Designing a minibinder for a methicillin resistance protein

The target is a methicillin resistance protein from a Bacillota bacterium.

Target sequence: MQSSLGAQELELIRLISDSQTPLSAREIVKLFGESHGLARTTVLTMLERLRKKGFLVRTEMEGIYHYASHVPKGEFLQGIVRNFVEKTLEGSLSPFMAYLTQEAKISDSDLAELKQLIADLEQQHSERKDK

Starting binder sequence: DEIDKVIDAVEYNMLRLGDAAKKGGDEGEGEIESIIRKIISKLSYHLSPDKLREARRILRSLVSSLRKYSPKRAFRIFIANLRPILRLLQ

Predicted starting complex, target first:
């Protein structure tokens, strides 16, 4: 996964990922660009940059190009979290852990995922010590 | 609207032109000439002869620039040449 994304690029990918159909540049200007004050050429620049980074696919439909998400939504969300941890939290997990224990409402499925994550990390750390 | 459809078609064909310019060879050259003719055809209904000459000059400059510079600069070059084309339609 190409890892470096700006905030507007992340919002754009989310909008395209949420669409049930591929979107033309004009549709994206209408749905995204106008609300963000972006010129048509700026939106096209973002779309082509994201396509070249591997986040979008471009297909020809009815004589023009349309864009759709290339990345599964889960991988996209993981990229957002990584960027937040690295850039905002400066690599510290302590604020995130405090949020999880004190403020977050964790579903049963989220809790199961966390348990599995802990098990995987424990195995990972045991493997490092054995090396 | 009709002008919006022309803009869409021009953008589509200019993106195709950029891709063709990066291919090179005899296949790429034939495709480039075909795409330029398509763009000019789409513009001819809306532009004066003087503006059509300017559009053709811009398109050939785009192709030349894309061949000269690295792929990292390619999209900036594309946008720099797309804007003047769209302005001719205003």
């Amino acid at each position: 996964m190409q890892s470096s994304l700006g905030a507007q690029e992340l919002e754009l990918i989310r909008l395209i990922s949420d669409s049930q159909t591929p979107l033309s540049a004009r549709e994206i200007v209408k749905l995204f660009g106008e609300s963000h004050g972006l010129a048509r050429t700026t939106v096209l620049t973002m779309l082509e940059r994201l396509r070249k980074k591997g986040f979008l696919v471009r297909t020809e439909m009815e004589g023009i190009y349309h864009y759709a998400s290339h990345v599964p939504k889960g991988e996209f969300l993981q990229g957002i979290v990584r960027n937040f941890v690295e850039k905002t939290l400066e690599g510290s997990l302590s604020p995130f852990m405090a949020y999880l224990t004190q403020e977050a409402k964790i579903s049963d499925s989220d809790l199961a995922e966390l348990k599995q994550l802990i098990a995987d990390l424990e195995q990972q750390h045991s493997e490092r010590k054995d090396k | 609207d009709e002008i919006d459809k022309v803009i869409d078609a021009v953008e589509y064909n200019m993106l195709r032109l950029g891709d063709a310019a990066k291919k090179g060879g005899d296949e790429g050259e034939g495709e480039i000439e075909s795409i330029i003719r398509k763009i000019i055809s789409k513009l001819s209904y809306h532009l004066s002869p003087d503006k059509l000459r300017e559009a053709r000059r811009i398109l050939r400059s785009l192709v030349s620039s894309l061949r000269k510079y690295s792929p990292k600069r390619a999209f900036r070059i594309f946008i720099a040449n797309l804007r003047p084309i769209l302005r001719l339609l205003q």

Every structure and every verdict on binding here comes from computation, not from experiment.

1. Binder L17, in helix 1, makes no lasting contact with the target. What happens when L17I moves the branch in its side chain closer to the backbone? The mutation is predicted to impair binding, and the variant has no dependable placement on the target. Contacts do not explain this, though isoleucine may suit the helix less well. The starting design remains the parent, the best design so far on which each variant is built.

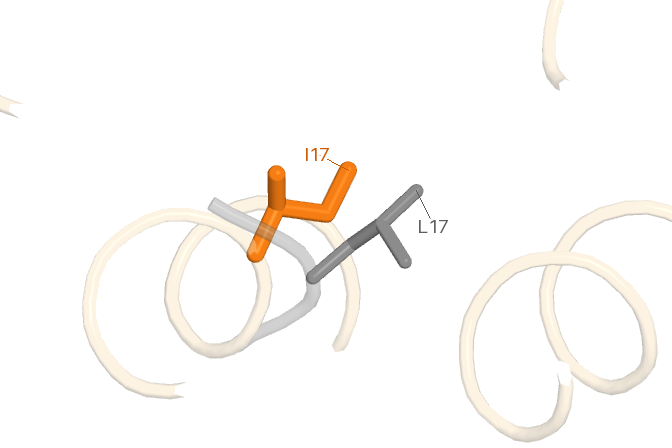
L17I overlaid on the parent's pose, with no target residue near enough to draw; close-ups show the old side chain in gray, the new one in orange and target residues in blue. Dashes in these pictures mark polar contacts in a single prediction; only those that persist from model to model count as bonds in the text.

2. Binder Y12, also in helix 1, lies against target E60, G63, I64 and Y65 and hydrogen-bonds to E60. How does Y12L, a smaller, nonaromatic side chain, fare here? The predicted effect is negative, and the model cannot settle on a bound arrangement. Leucine is hydrophobic, but probably cannot cover this patch as a broad, flat ring does. Y12 stays.

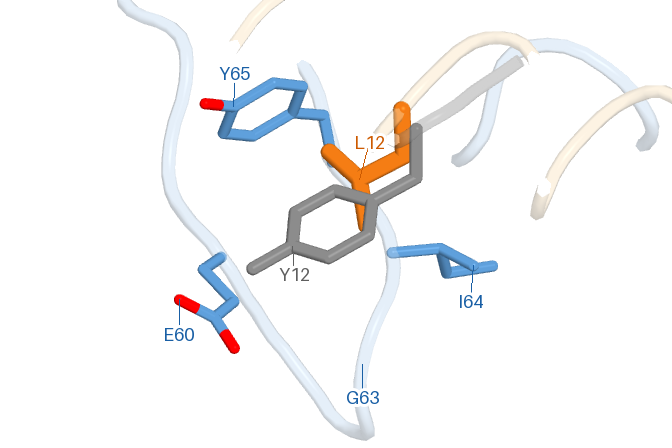
Y12L overlaid on the parent's pose, with target E60, G63, I64 and Y65.

3. Binder E11 rests against target R40 and forms a salt bridge with it. What comes of E11M, which keeps a long side chain but removes the charge? This variant is less likely to bind, by the model, and its position on the target is uncertain. Methionine could lie along an arginine but cannot pair with its charge, so the missing salt bridge is the likely cause. The parent keeps E11.

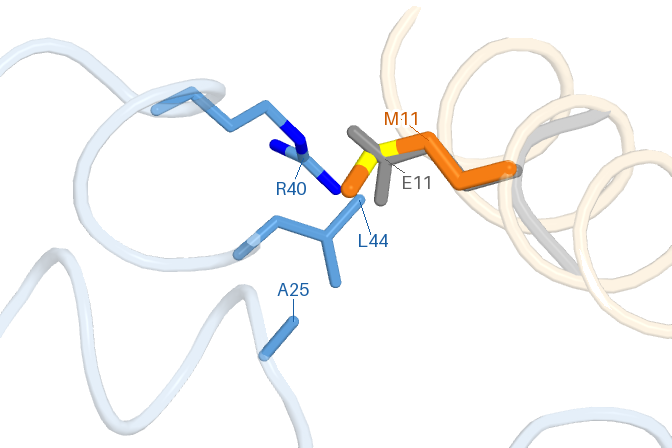
E11M overlaid on the parent's pose, with target A25, R40 and L44.

4. Binder L82, in helix 4, only grazes target T41 and L44. Does the longer, more flexible side chain of L82M change anything? It is predicted to impair binding, with no reliable complex emerging. Such faint contacts explain little, though leucine's shape may help hold the binder's helices together. The mutation is dropped.

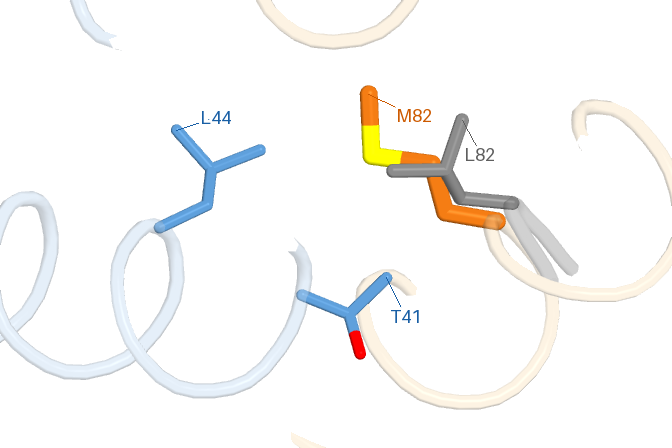
L82M with target T41 and L44.

5. Binder L15, in helix 1, nestles against target E48 and Y65. What does L15R do, putting a positive charge in this spot? The predicted effect is negative, and the variant finds no convincing way to dock. Arginine could in principle pair with target E48, but a long, charged group probably fits poorly where a compact hydrophobic one sat. L15 is retained.

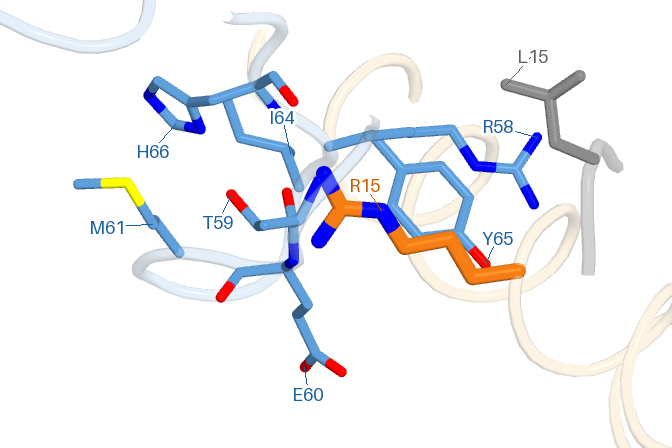
L15R overlaid on the parent's pose, with target residues including R58, E60, I64 and Y65.

6. Binder Y12 still offers its ring to target E60, G63, I64 and Y65, and its hydroxyl to E60. How does another aromatic residue compare, in Y12H? By the model, the variant is less likely to bind, and its placement is unresolved. Histidine's ring is smaller and more polar. Together with the leucine result, this suggests that the patch needs a large, mostly nonpolar ring. The parent is unchanged.

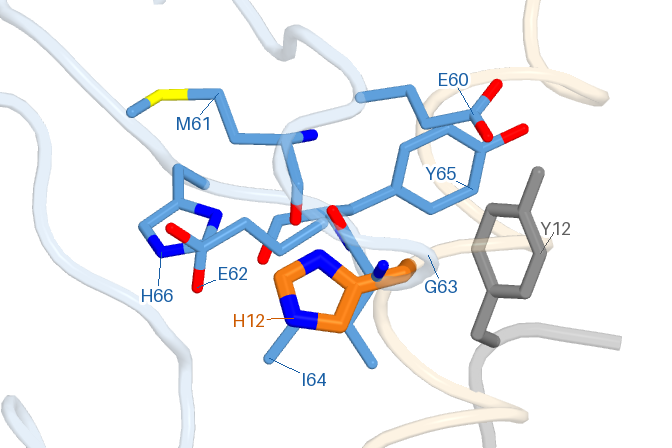
Y12H overlaid on the parent's pose, with target residues including E60, G63, I64 and Y65.

7. Binder D19, further along helix 1, forms a salt bridge with target R58. What follows from D19E, the same charge on a side chain one carbon longer? The mutation is predicted to impair binding, leaving no trustworthy bound structure. Since the charge is preserved, reach may be the issue, with the shorter aspartate better placed to meet the arginine. D19 stays.

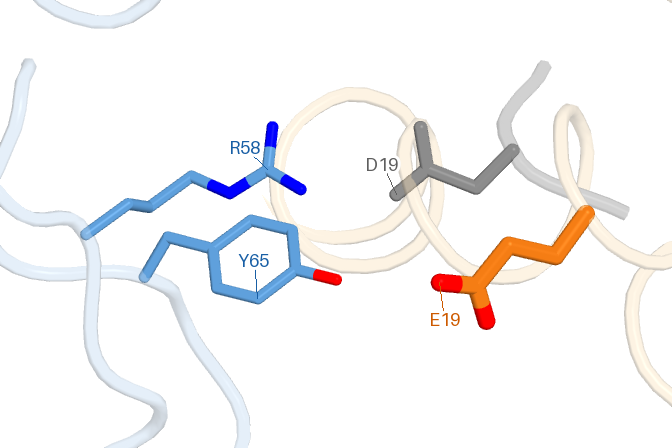
D19E overlaid on the parent's pose, with target R58 and Y65.

8. Binder P84 sits within helix 4 and has no steady contact with the target. What is the effect of P84E? It is predicted to improve binding, and the variant becomes the parent. E84 makes no steady contact either, but binder L82 now rests on target T41, while binder K22 comes near the like-charged target K52. Proline lacks the backbone NH that a helix uses for hydrogen bonding, so replacing it may let helix 4 sit more regularly against the target.

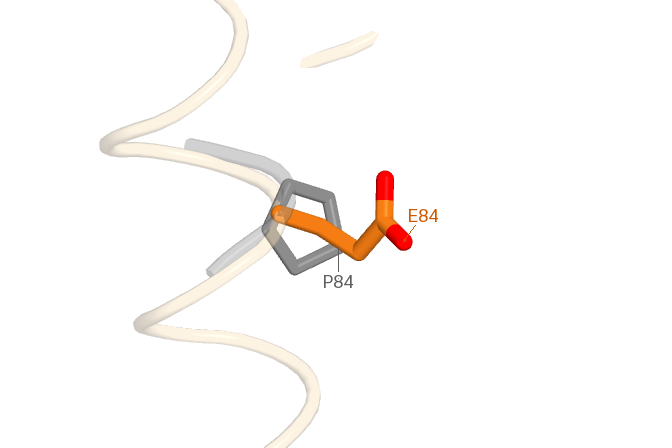
P84E, with no target residue near enough to draw.

9. Binder L15 lies against target E48 and Y65. How does the site respond to L15I, which keeps both size and hydrophobic character? The predicted effect is negative, and the model is unsure where the variant sits. With arginine also disfavored, the site seems to select for leucine's particular shape as well as its nonpolar surface. The mutation is not kept.

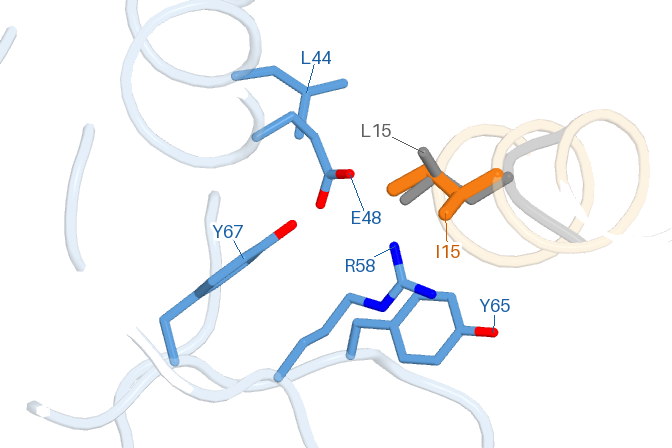
L15I with target L44, E48, R58, Y65 and Y67.

10. Binder L86, late in helix 4, just brushes target T41. What happens with the larger, aromatic side chain of L86Y? The variant is more likely to bind, by the model, and takes over as parent. Y86 lies against both target R40 and T41, although binder L82 loses its contact with T41. The ring probably spans a gap that leucine left open, and an aromatic face is a good partner for an arginine side chain.

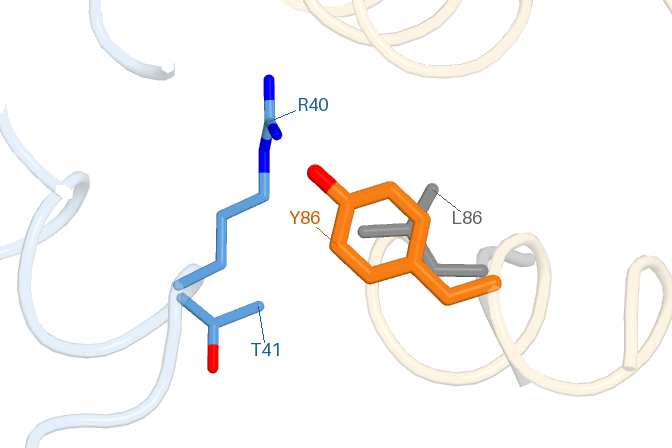
L86Y with target R40 and T41.

11. Binder G18, in helix 1, has no side chain and no persistent contact with the target. What does adding a bulky ring through G18F do? The predicted effect is positive, so F18 is carried forward. It makes only glancing contact with target K52, which hardly accounts for the gain. Glycine is a poor helix former, and replacing it may steady the helix that carries much of the interface.

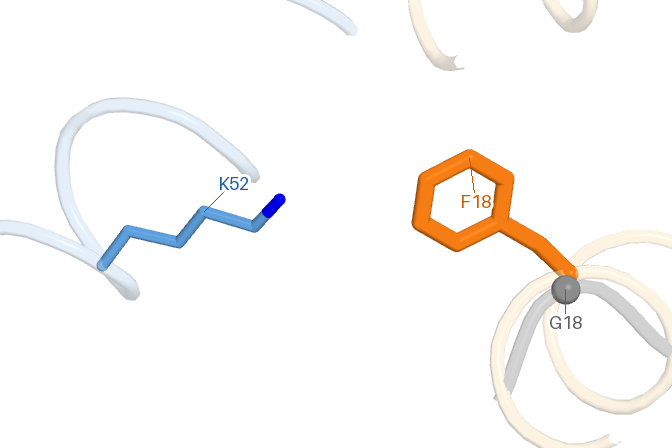
G18F with target K52.

12. Binder D8, in helix 1, touches target R26 and forms salt bridges with both R26 and R40. What results from D8N, nearly the same shape without the charge? It is predicted to impair binding severely, and no credible docked structure remains. Asparagine can hydrogen-bond but cannot balance the neighboring arginines, which points to the negative charge as the essential feature. The parent keeps D8.

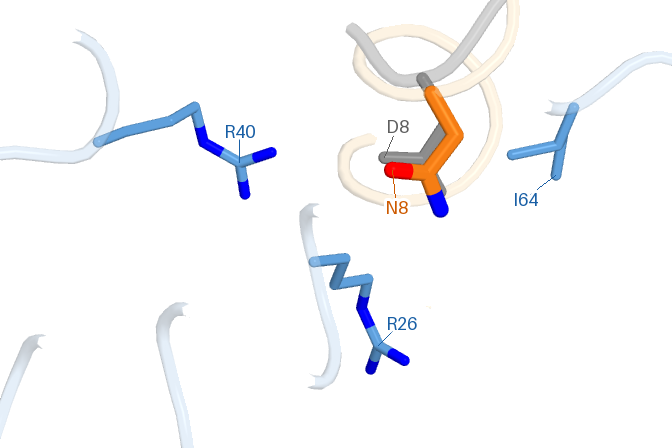
D8N with target R26, R40 and I64.

13. In the current parent, binder Y12 covers target E60, G63, I64 and Y65 without its earlier hydrogen bond, and binder R83, in helix 4, touches and hydrogen-bonds to target T41. How do Y12F and R83D fare together? The pair is predicted to improve binding, and both enter the parent. F12 covers the same patch, D83 touches T41 without the hydrogen bond, and binder L82 regains its contact with T41. Phenylalanine preserves the large ring, and aspartate may suit the positive surroundings of target R40, but neither mutation is tested alone, so the credit cannot be assigned.

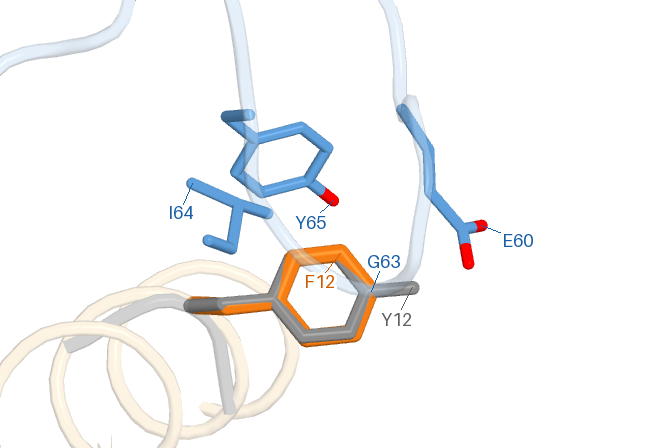
Y12F with target E60, G63, I64 and Y65.

14. Binder R16, in helix 1, leans on target Y65. Does it matter which basic residue sits here, as in R16K? Predicted binding is about the same, and the parent stays as it is. K16 still meets Y65, while binder I79 loses contact with target T41. Either long side chain can apparently supply the surface that lies against the tyrosine.

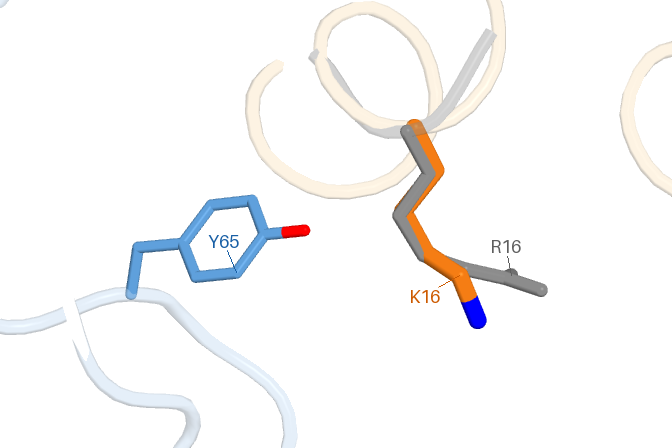
R16K with target Y65.

15. Binder D4, near the start of helix 1, touches target R26. What does the extra reach of D4E bring? The predicted effect is neutral, so D4 is retained. E4 keeps the contact and adds a salt bridge with R26. An ion pair at the edge of an interface may be worth little because water competes for both partners, and binder D8 already pairs with this arginine.

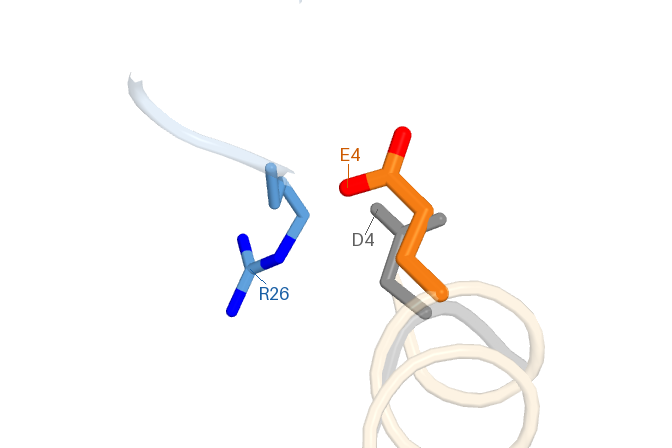
D4E with target R26.

16. Binder R16 leans on target Y65, and binder F75, in helix 4, presses against target T45 and E48. What happens when R16K is combined with F75A? The variant is less likely to bind, by the model, and is set aside. K16 keeps its contact with Y65, but A75 no longer holds any steady contact. Because R16K alone made little difference on the same parent, the loss most likely comes from removing the phenylalanine ring.

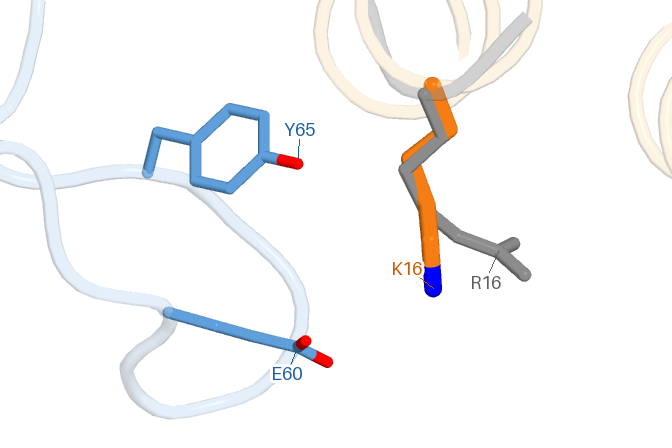
R16K with target E60 and Y65.

17. Binder K72, in helix 4, has no regular contact with the target. What does reversing its charge with K72E do? Predicted binding is essentially unchanged, and the mutation is not adopted. E72 forms no lasting contact either, so the charge here probably lies too far from the interface to matter much.

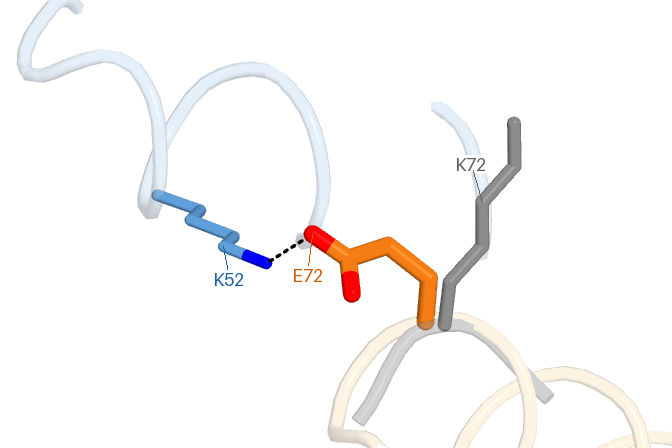
K72E with target K52.

The best design overall is the variant from trial 13, carrying Y12F, G18F, R83D, P84E and L86Y. It is predicted to bind far better than the starting design, and its interface is modelled with confidence.

Final binder sequence: DEIDKVIDAVEFNMLRLFDAAKKGGDEGEGEIESIIRKIISKLSYHLSPDKLREARRILRSLVSSLRKYSPKRAFRIFIANLDEIYRLLQ

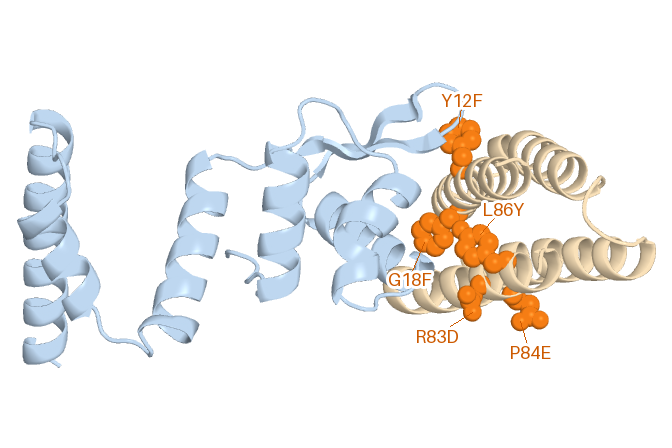
The whole final complex, with the target in pale blue, the binder in pale orange and the side chains that differ from the start as orange spheres.

What does this target want from a binder? The predictions favor acidic side chains on helix 1 facing its arginines: above all binder D8 for target R26 and R40, along with binder E11 for target R40 and the short binder D19 for target R58. They also favor a large, mostly nonpolar ring at binder position 12, over target E60, G63, I64 and Y65, and leucine at binder position 15, against target L44, E48 and Y65.

On helix 4, the model prefers aromatic rings at binder position 75, against target T45 and E48, and at 86, against target R40 and T41. Binder I79, L82 and D83 complete the contact around target T41. Replacing the binder's helical G18 and P84 is also favored, perhaps by steadying the helices, while binder positions 4, 16 and 72 tolerate the substitutions tried.

The predictions argue against neutralizing binder D8 or E11, lengthening D19, shrinking the rings at 12 or 75, and putting arginine at 15. Even conservative-looking swaps of the binder's leucines, as in L15I, L17I and L82M, are predicted to cost binding.